User: How does a small protein hold on to a surface that mixes greasy side chains with charged ones? The target is a bacterial acyltransferase, and the binder is a 73-residue minibinder.
Target sequence: MNKKLDQASRFLRYSVPIHLINLLTVILPNCTPTVAIRGFLMRPFFKKCGKGFRIASGVIINNPERIEIGNNVYIAHNNWINGVGGLKIDDNVRIGPMSVIVTSQHAFENGKMTNGYIPAPVRIHSGCWIASKAVITDGVEIGPDSLVAAGAVVTKSFPAQSKIGGVPAKLIGKPGNA
Starting binder: GPELERLQKKLDKKLDDAEDRLDKVYNKGKKEAKKAGGKEGLKIIKEAAKELLAIFIELMAEGVPIEMKINAL

In silico complex, binder last:
């Protein structure tokens, strides 16, 4: 009972308001005023959220109470952002549409999947651009001013100023210097 | 300019106030519901949910117009 009550209270404080904001704004186009209004309304429902947060429609957010968002972050439409294992998105990050960030995986025992989760936090440092349809998996840290190319599946961490691409993603250069 | 700075400060104050009020209702409701347990705990959670919603509606009514003015500058 106490675990269910605690889960219910966190869900009502953080997740329900974000869902309601998405619902109330669903009929509005993804334009500058709408993404700014949606972002503004969502700010109190993350662990931390800086100024200038903008977010497009169709973004599904799990465990927003474990997500920290910096200043001037933009999340484009139809992202799935899972914060269960902890997520920190630093200042000036842009996340392109249809991308996925996961922060946990199922636990395996004796080669069999269990109902248990292993959390591993993700951090996207300042100035990163995550392009469309990218996947960032649990435990990954992406250094400042990096580019994650479209369609990349990032399963390892990368240092600052990395151009990251492929499945599984690898260092393919530096942003702007090809 | 001075008008943008004034609106941003006003908006920041409303966000800080809303977040503080949300946290107070949340923490009080969680603590009291855990202590009471069972059906009484669930009743306390439902009442806290009504207060959380009221605070959100107030933030929307007061803050969205300010955000719109900021966006127009």
């Amino acid at each position: 009972m106490n675990k269910k009550l605690d889960q219910a209270s966190r869900f009502l404080r953080y997740s329900v308001p974000i869902h309601l904001i998405n619902l109330l704004t669903v009929i509005l186009p993804n334009c500058t005023p709408t993404v700014a209004i949606r972002g503004f309304l969502m700010r109190p429902f993350f662990k931390k959220c800086g100024k200038g947060f903008r977010i497009a429609s169709g973004v599904i957010i799990n465990n927003p109470e474990r997500i920290e968002i910096g200043n001037n972050v933009y999340i484009a439409h139809n992202n799935w952002i899972n914060g269960v294992g902890g997520l920190k998105i630093d200042d000036n990050v842009r996340i392109g549409p249809m991308s996925v960030i996961v922060t946990s995986q199922h636990a395996f025992e004796n080669g069999k999947m269990t109902n248990g989760y292993i959390p591993a936090p993700v951090r996207i440092h300042s100035g990163c651009w995550i392009a469309s349809k990218a996947v960032i998996t649990d435990g990954v840290e992406i250094g400042p001013d990096s580019l994650v190319a479209a369609g990349a599946v990032v399963t390892k961490s990368f240092p600052a100023q990395s151009k990251i691409g492929g499945v599984p993603a690898k260092l393919i250069g530096k942003p702007g210097n090809a | 300019g001075p008008e943008l700075e004034r609106l941003q400060k006003k908006l920041d104050k409303k966000l800080d106030d809303a977040e503080d009020r949300l946290d107070k209702v949340y923490n009080k409701g969680k603590k009291e519901a855990k202590k009471a347990g069972g059906k009484e705990g669930l009743k306390i959670i439902k009442e806290a949910a009504k207060e959380l919603l009221a605070i959100f509606i107030e933030l929307m009514a007061e803050g969205v117009p300010i955000e719109m003015k900021i966006n127009a500058l």

Expert: It has to cover nonpolar groups while leaving charges either a partner or access to water. This site is mostly helical, with target residues such as I21, F40, L41 and F45 alongside R13, R43 and K51. The binder meets it with two helices. All structures and outcomes here are computed, so real binding may differ.

User: Binder L22, in the first helix, rests against target R13 and F45. Which binds more strongly, the L22->I mutant or the starting design?

Expert: The starting design is predicted to, and it remains the running best. Isoleucine keeps R13 but loses F45, and binder Y26 loses target R10 and Y14. Branching nearer the backbone probably gives the wrong shape to reach both of leucine's partners.

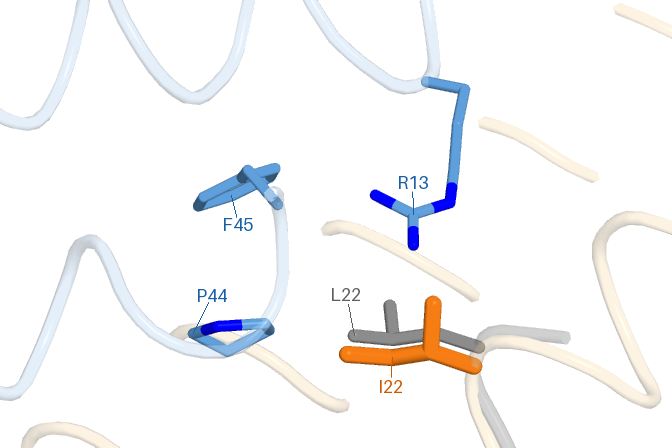
L22->I beside target R13, P44 and F45, with the old side chain gray, the new one orange and target residues blue. Dashes in these pictures mark polar contacts in a single prediction; the description keeps to bonds found in a majority of the models.

User: Does L22->Y, at that same contact with target R13 and F45, outperform the running best?

Expert: No, it is predicted to underperform badly. No reliable bound arrangement emerges, so there are no new contacts to read. The ring may be too bulky for a space that suits leucine.

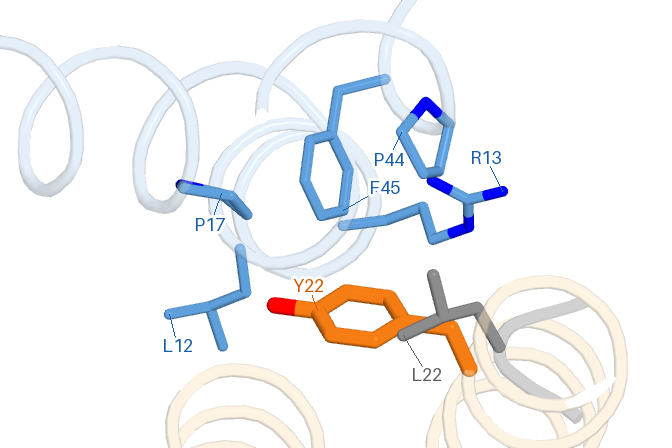
L22->Y with target L12, R13, P17, P44 and F45.

User: Binder G1 sits in a loop and has no stable target contact. How does G1->N affect recognition?

Expert: Predicted recognition is essentially the same. Asparagine finds no lasting partner either, as expected for a chain end outside the interface. The mutation is not kept.

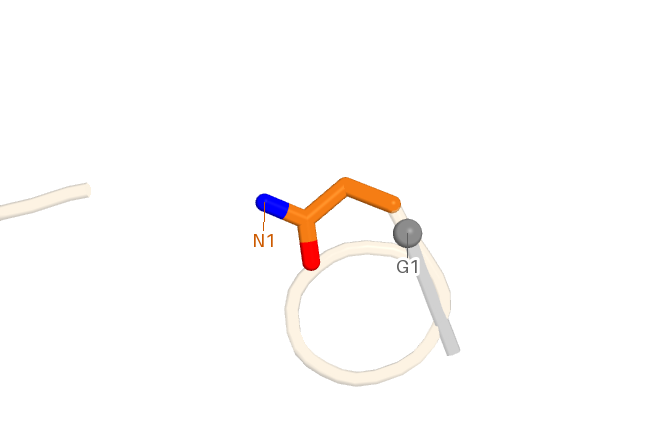
G1->N, with no target residue near enough to draw.

User: Binder K34, in the first helix, lies against target N2. Does K34->Q make the binder less effective?

Expert: No, it is predicted to be about equally effective. Glutamine holds no consistent target contact, suggesting that touching N2 is worth little by itself. The running best keeps lysine.

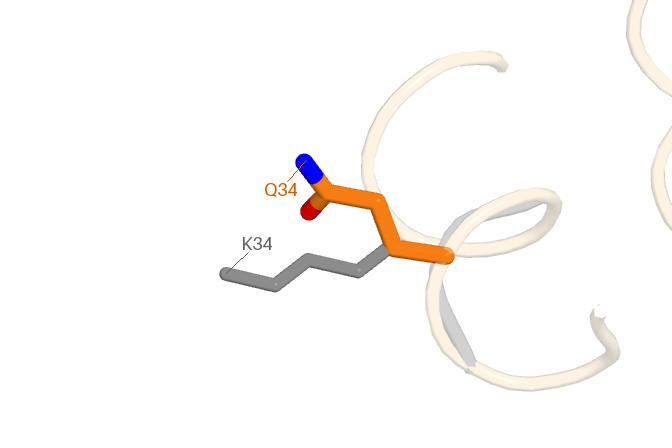
K34->Q, with the old binder overlaid on the new pose and no target residue near enough to draw.

User: Binder L22 touches target R13 and F45. Should L22->E keep, gain or lose binding?

Expert: It is predicted to lose a great deal, and the complex has no dependable pose. Glutamate might seem a partner for arginine, but leucine probably serves as a nonpolar surface for the arginine's carbon chain and the phenylalanine ring. Burying a charge there would be costly.

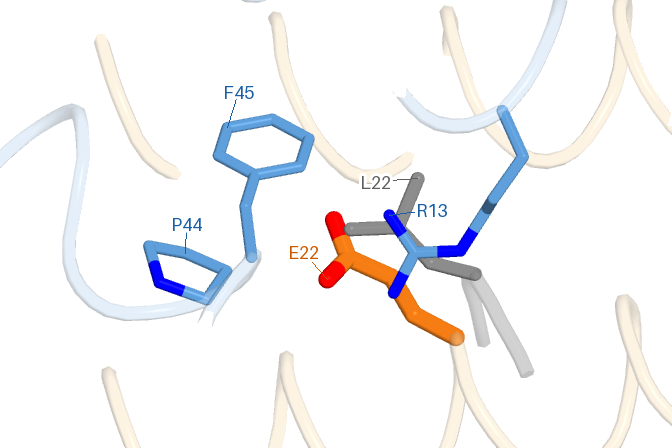
L22->E with target R13, P44 and F45.

User: Binder F56, in the second helix, contacts target I21 and F45. Is F56->M an upgrade or a downgrade?

Expert: A predicted downgrade. Methionine retains F45 but lets go of I21. Binder L22 picks up target P44, while binder Y26 loses target Y14. A broad, rigid ring seems to span this greasy patch better than a slim, flexible chain.

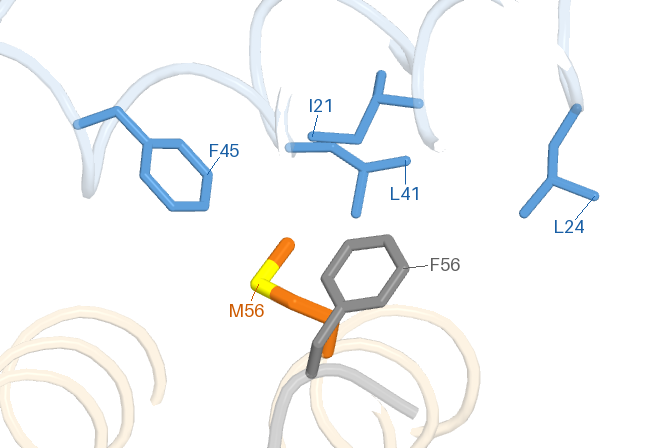
F56->M with target I21, L24, L41 and F45.

User: Binder Y26, in the first helix, lies across target S9, R10, R13 and Y14. How does Y26->D rank against the running best?

Expert: They look about equivalent in the prediction, but the mutant binds in a different pose, with aspartate just grazing target F40. The tie therefore doesn't show that tyrosine is dispensable in the original arrangement. Y26 stays.

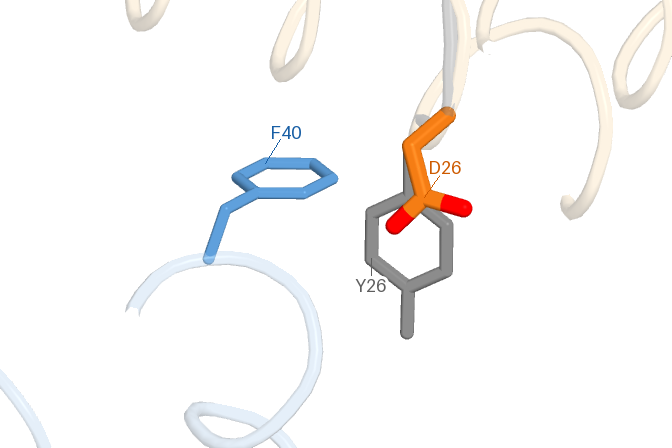
Y26->D near target F40, with the old binder overlaid on the new pose.

User: Binder K30, also in the first helix, only brushes target D6 and S9. Does K30->L outperform the running best?

Expert: Yes, it is predicted to bind better, and it becomes the running best. Leucine lightly touches target L5, D6 and S9. Binder K34 gains a salt bridge to target D6, although binder Y26 loses target Y14. Removing one lysine may free D6 to pair with the other, while leucine offers a nonpolar surface near L5.

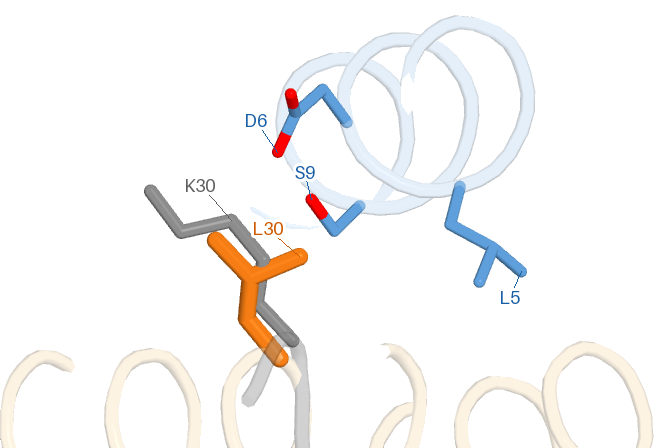
K30->L with target L5, D6 and S9.

User: Binder L52, in the second helix, leans on target R13. What does L52->I do to recognition?

Expert: Predicted recognition suffers severely, and no trustworthy pose remains. The two side chains are isomers, which points to shape. Isoleucine's early branch may crowd the fit beside R13, and it is also less favorable in a helix.

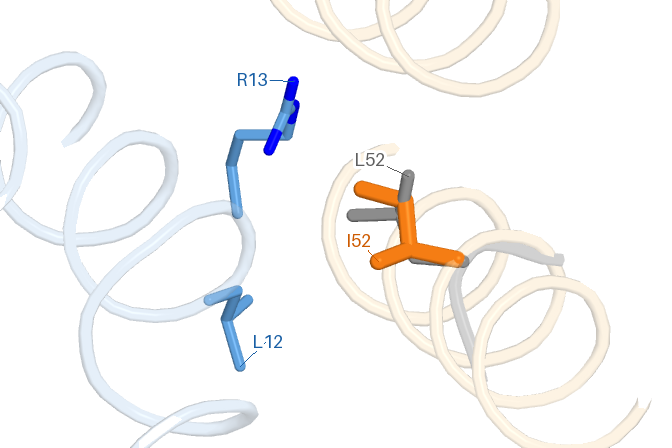
L52->I beside target L12 and R13, with the mutant overlaid on the earlier design's pose.

User: Binder I45, in the second helix, makes glancing contact with target L5, S9 and L12. Does I45->A make the binder less effective?

Expert: Yes, less effective in the prediction. Alanine has no persistent target contact, and the pose shifts. Binder Y26 loses target S9 and R10, and binder K34 loses target N2. Despite its light touch, isoleucine may brace this end of the interface.

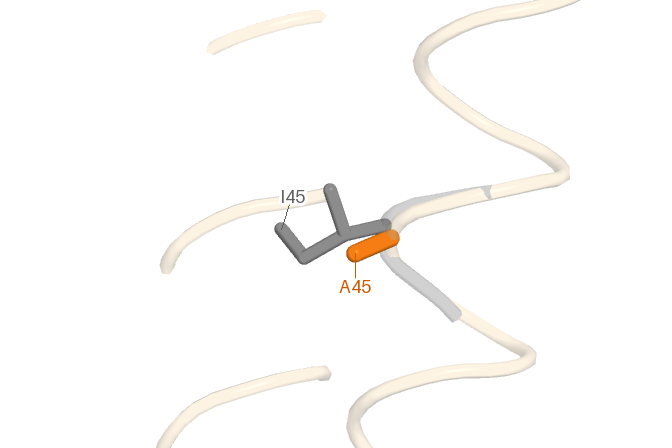
I45->A, with the old binder overlaid on the new pose and no target residue near enough to draw.

User: Binder K34 now touches target N2 and forms a salt bridge with target D6. Should K34->H keep, gain or lose binding?

Expert: It is expected to lose binding. Histidine gives up both partners and settles against target L5. Binder Y26 trades target S9 and R10 for L12, including a hydrogen bond to its backbone. Binder L52 loses target R13, and binder V64 gains target F40. The shorter, mostly neutral histidine probably cannot replace the salt bridge. That would also fit the harmless glutamine mutation, which came before the bridge existed.

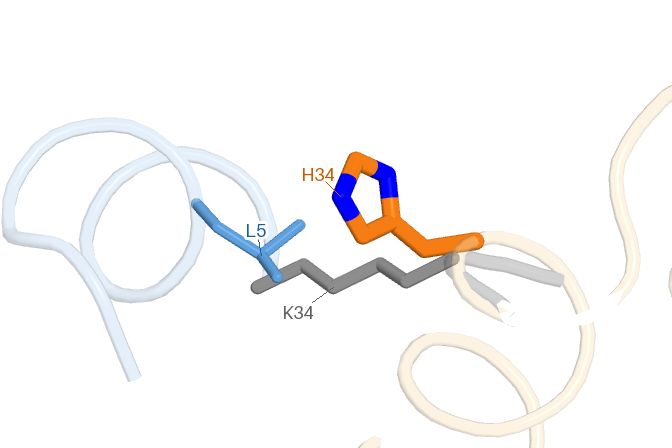
K34->H near target L5, with the old binder overlaid on the new pose.

User: Is L22->T, replacing the binder leucine against target R13 and F45, an upgrade or a downgrade?

Expert: A large predicted downgrade, with no convincing bound pose. Threonine is short, polar and branched near the backbone. Together with the isoleucine, tyrosine and glutamate mutants, it suggests that this position needs both leucine's shape and its nonpolar character.

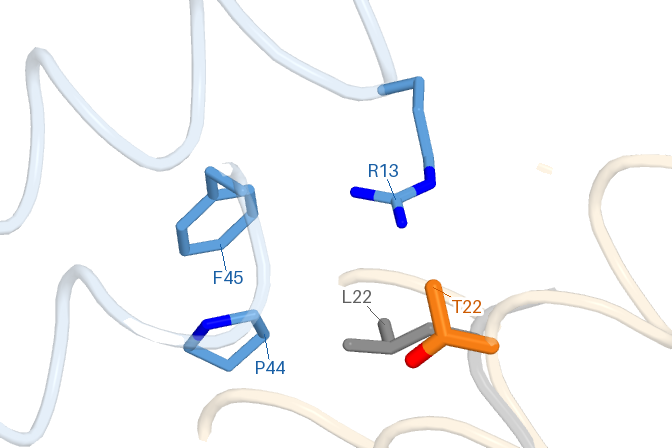
L22->T with target R13, P44 and F45.

User: Binder L15, in the first helix, nestles against target F40, R43 and P44. Which binds more strongly, L15->Y or the running best?

Expert: The running best, according to the prediction. Tyrosine keeps the same partners, while target P44 loses binder E19 and gains binder L22. The larger ring may nudge its neighbors out of place, though the contacts offer no clear explanation.

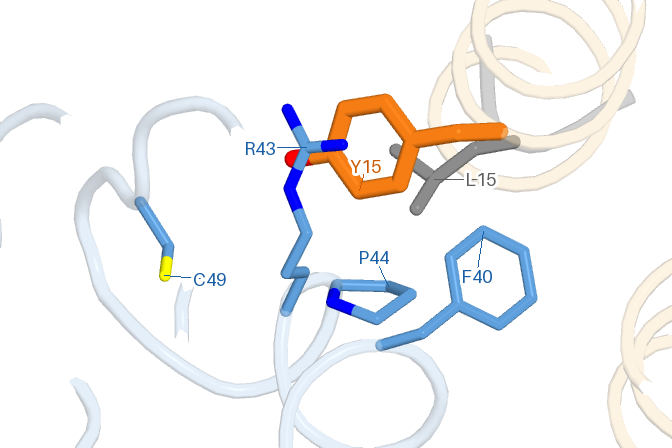
L15->Y with target F40, R43, P44 and C49.

User: Binder N71, near the end of the second helix, skims target T32, P33 and A36. Does N71->L outperform the running best?

Expert: No, it is predicted to underperform. Leucine sits firmly against target A36, and binder L30 and V64 gain target D6 and F40, respectively. However, binder F56 loses target F45, binder L59 loses target F40, and binder E67 loses target A36. A closer fit at the tip may disturb the rest of the helix.

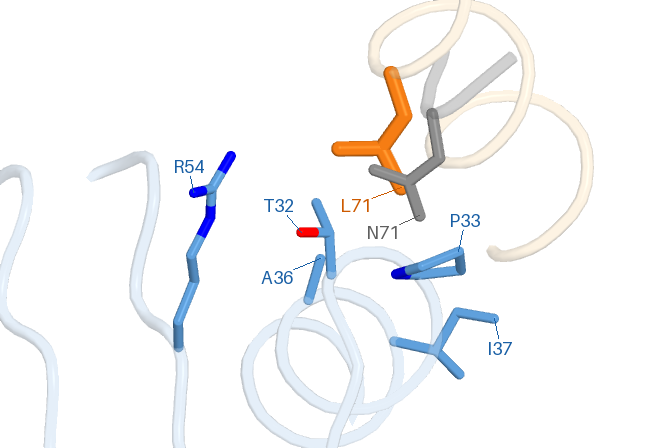
N71->L with target T32, P33, A36, I37 and R54.

User: Binder L11, in the first helix, presses against target F40. How does L11->G affect recognition?

Expert: Predicted recognition improves greatly, making this the running best. Glycine hardly reaches F40, but binder D12 draws closer to target K51, binder L30 to target D6, and binder F56 to target L20. Binder L59 loses target F40, and binder E67 loses target A36 and I37. Removing bulk may let the binder seat better. Still, glycine usually destabilizes helices, and these exchanges don't fully explain so large a gain.

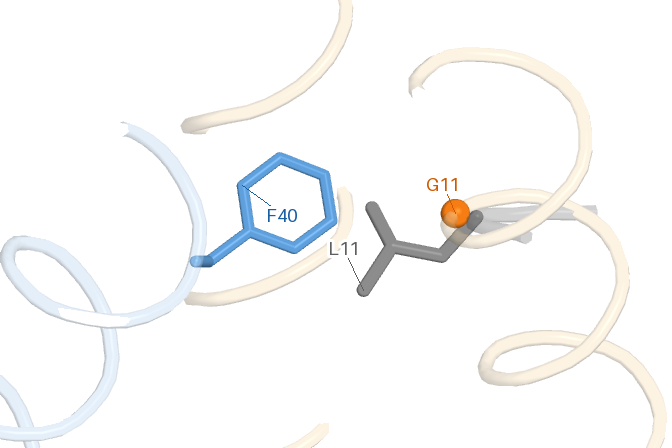
L11->G beside target F40.

User: Which design is best overall?

Expert: The one carrying L11->G/K30->L. It is predicted to bind far better than the start, with a confidently modelled interface.
Final binder: GPELERLQKKGDKKLDDAEDRLDKVYNKGLKEAKKAGGKEGLKIIKEAAKELLAIFIELMAEGVPIEMKINAL

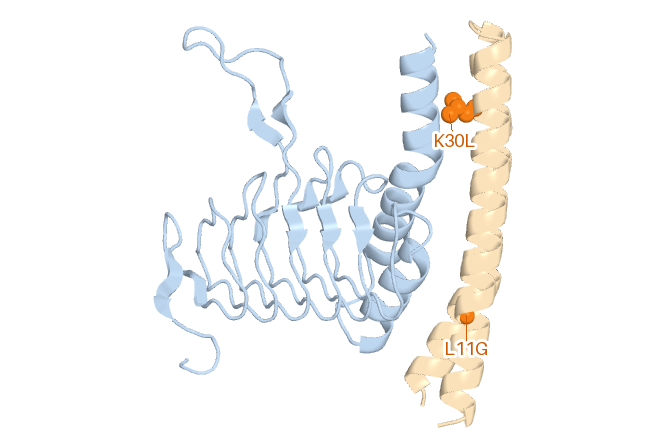
The whole final complex, with the target pale blue, the binder pale orange and the side chains that differ from the start as orange spheres.

User: What does this target want from a binder?

Expert: The predictions favor a closely fitted nonpolar center. They prefer leucine at binder position 22, against target R13 and F45, and at 52, against target L12 and R13. They also favor phenylalanine at binder 56, across target L20, I21 and F45, and leucine at 15, beside target F40, R43 and P44. Binder M60 and V64 extend the greasy contact over target L24, I37 and L41, though neither is tested by mutation.

Around that center, the modelled salt bridges join binder D12 to target R43 and K51, binder D23 to target R13, and binder K34 to target D6. Of these binder residues only K34 is varied, and lysine appears to matter once it pairs with D6. The predictions also favor leucine at binder 30, isoleucine over alanine at 45, and glycine over leucine at 11.

They argue against early branching at binder 22 or 52, polar or charged side chains at 22, tyrosine at 15 or 22, methionine at 56 and leucine at 71. On this surface, predicted binding seems to depend more on where nonpolar bulk sits than on how much there is.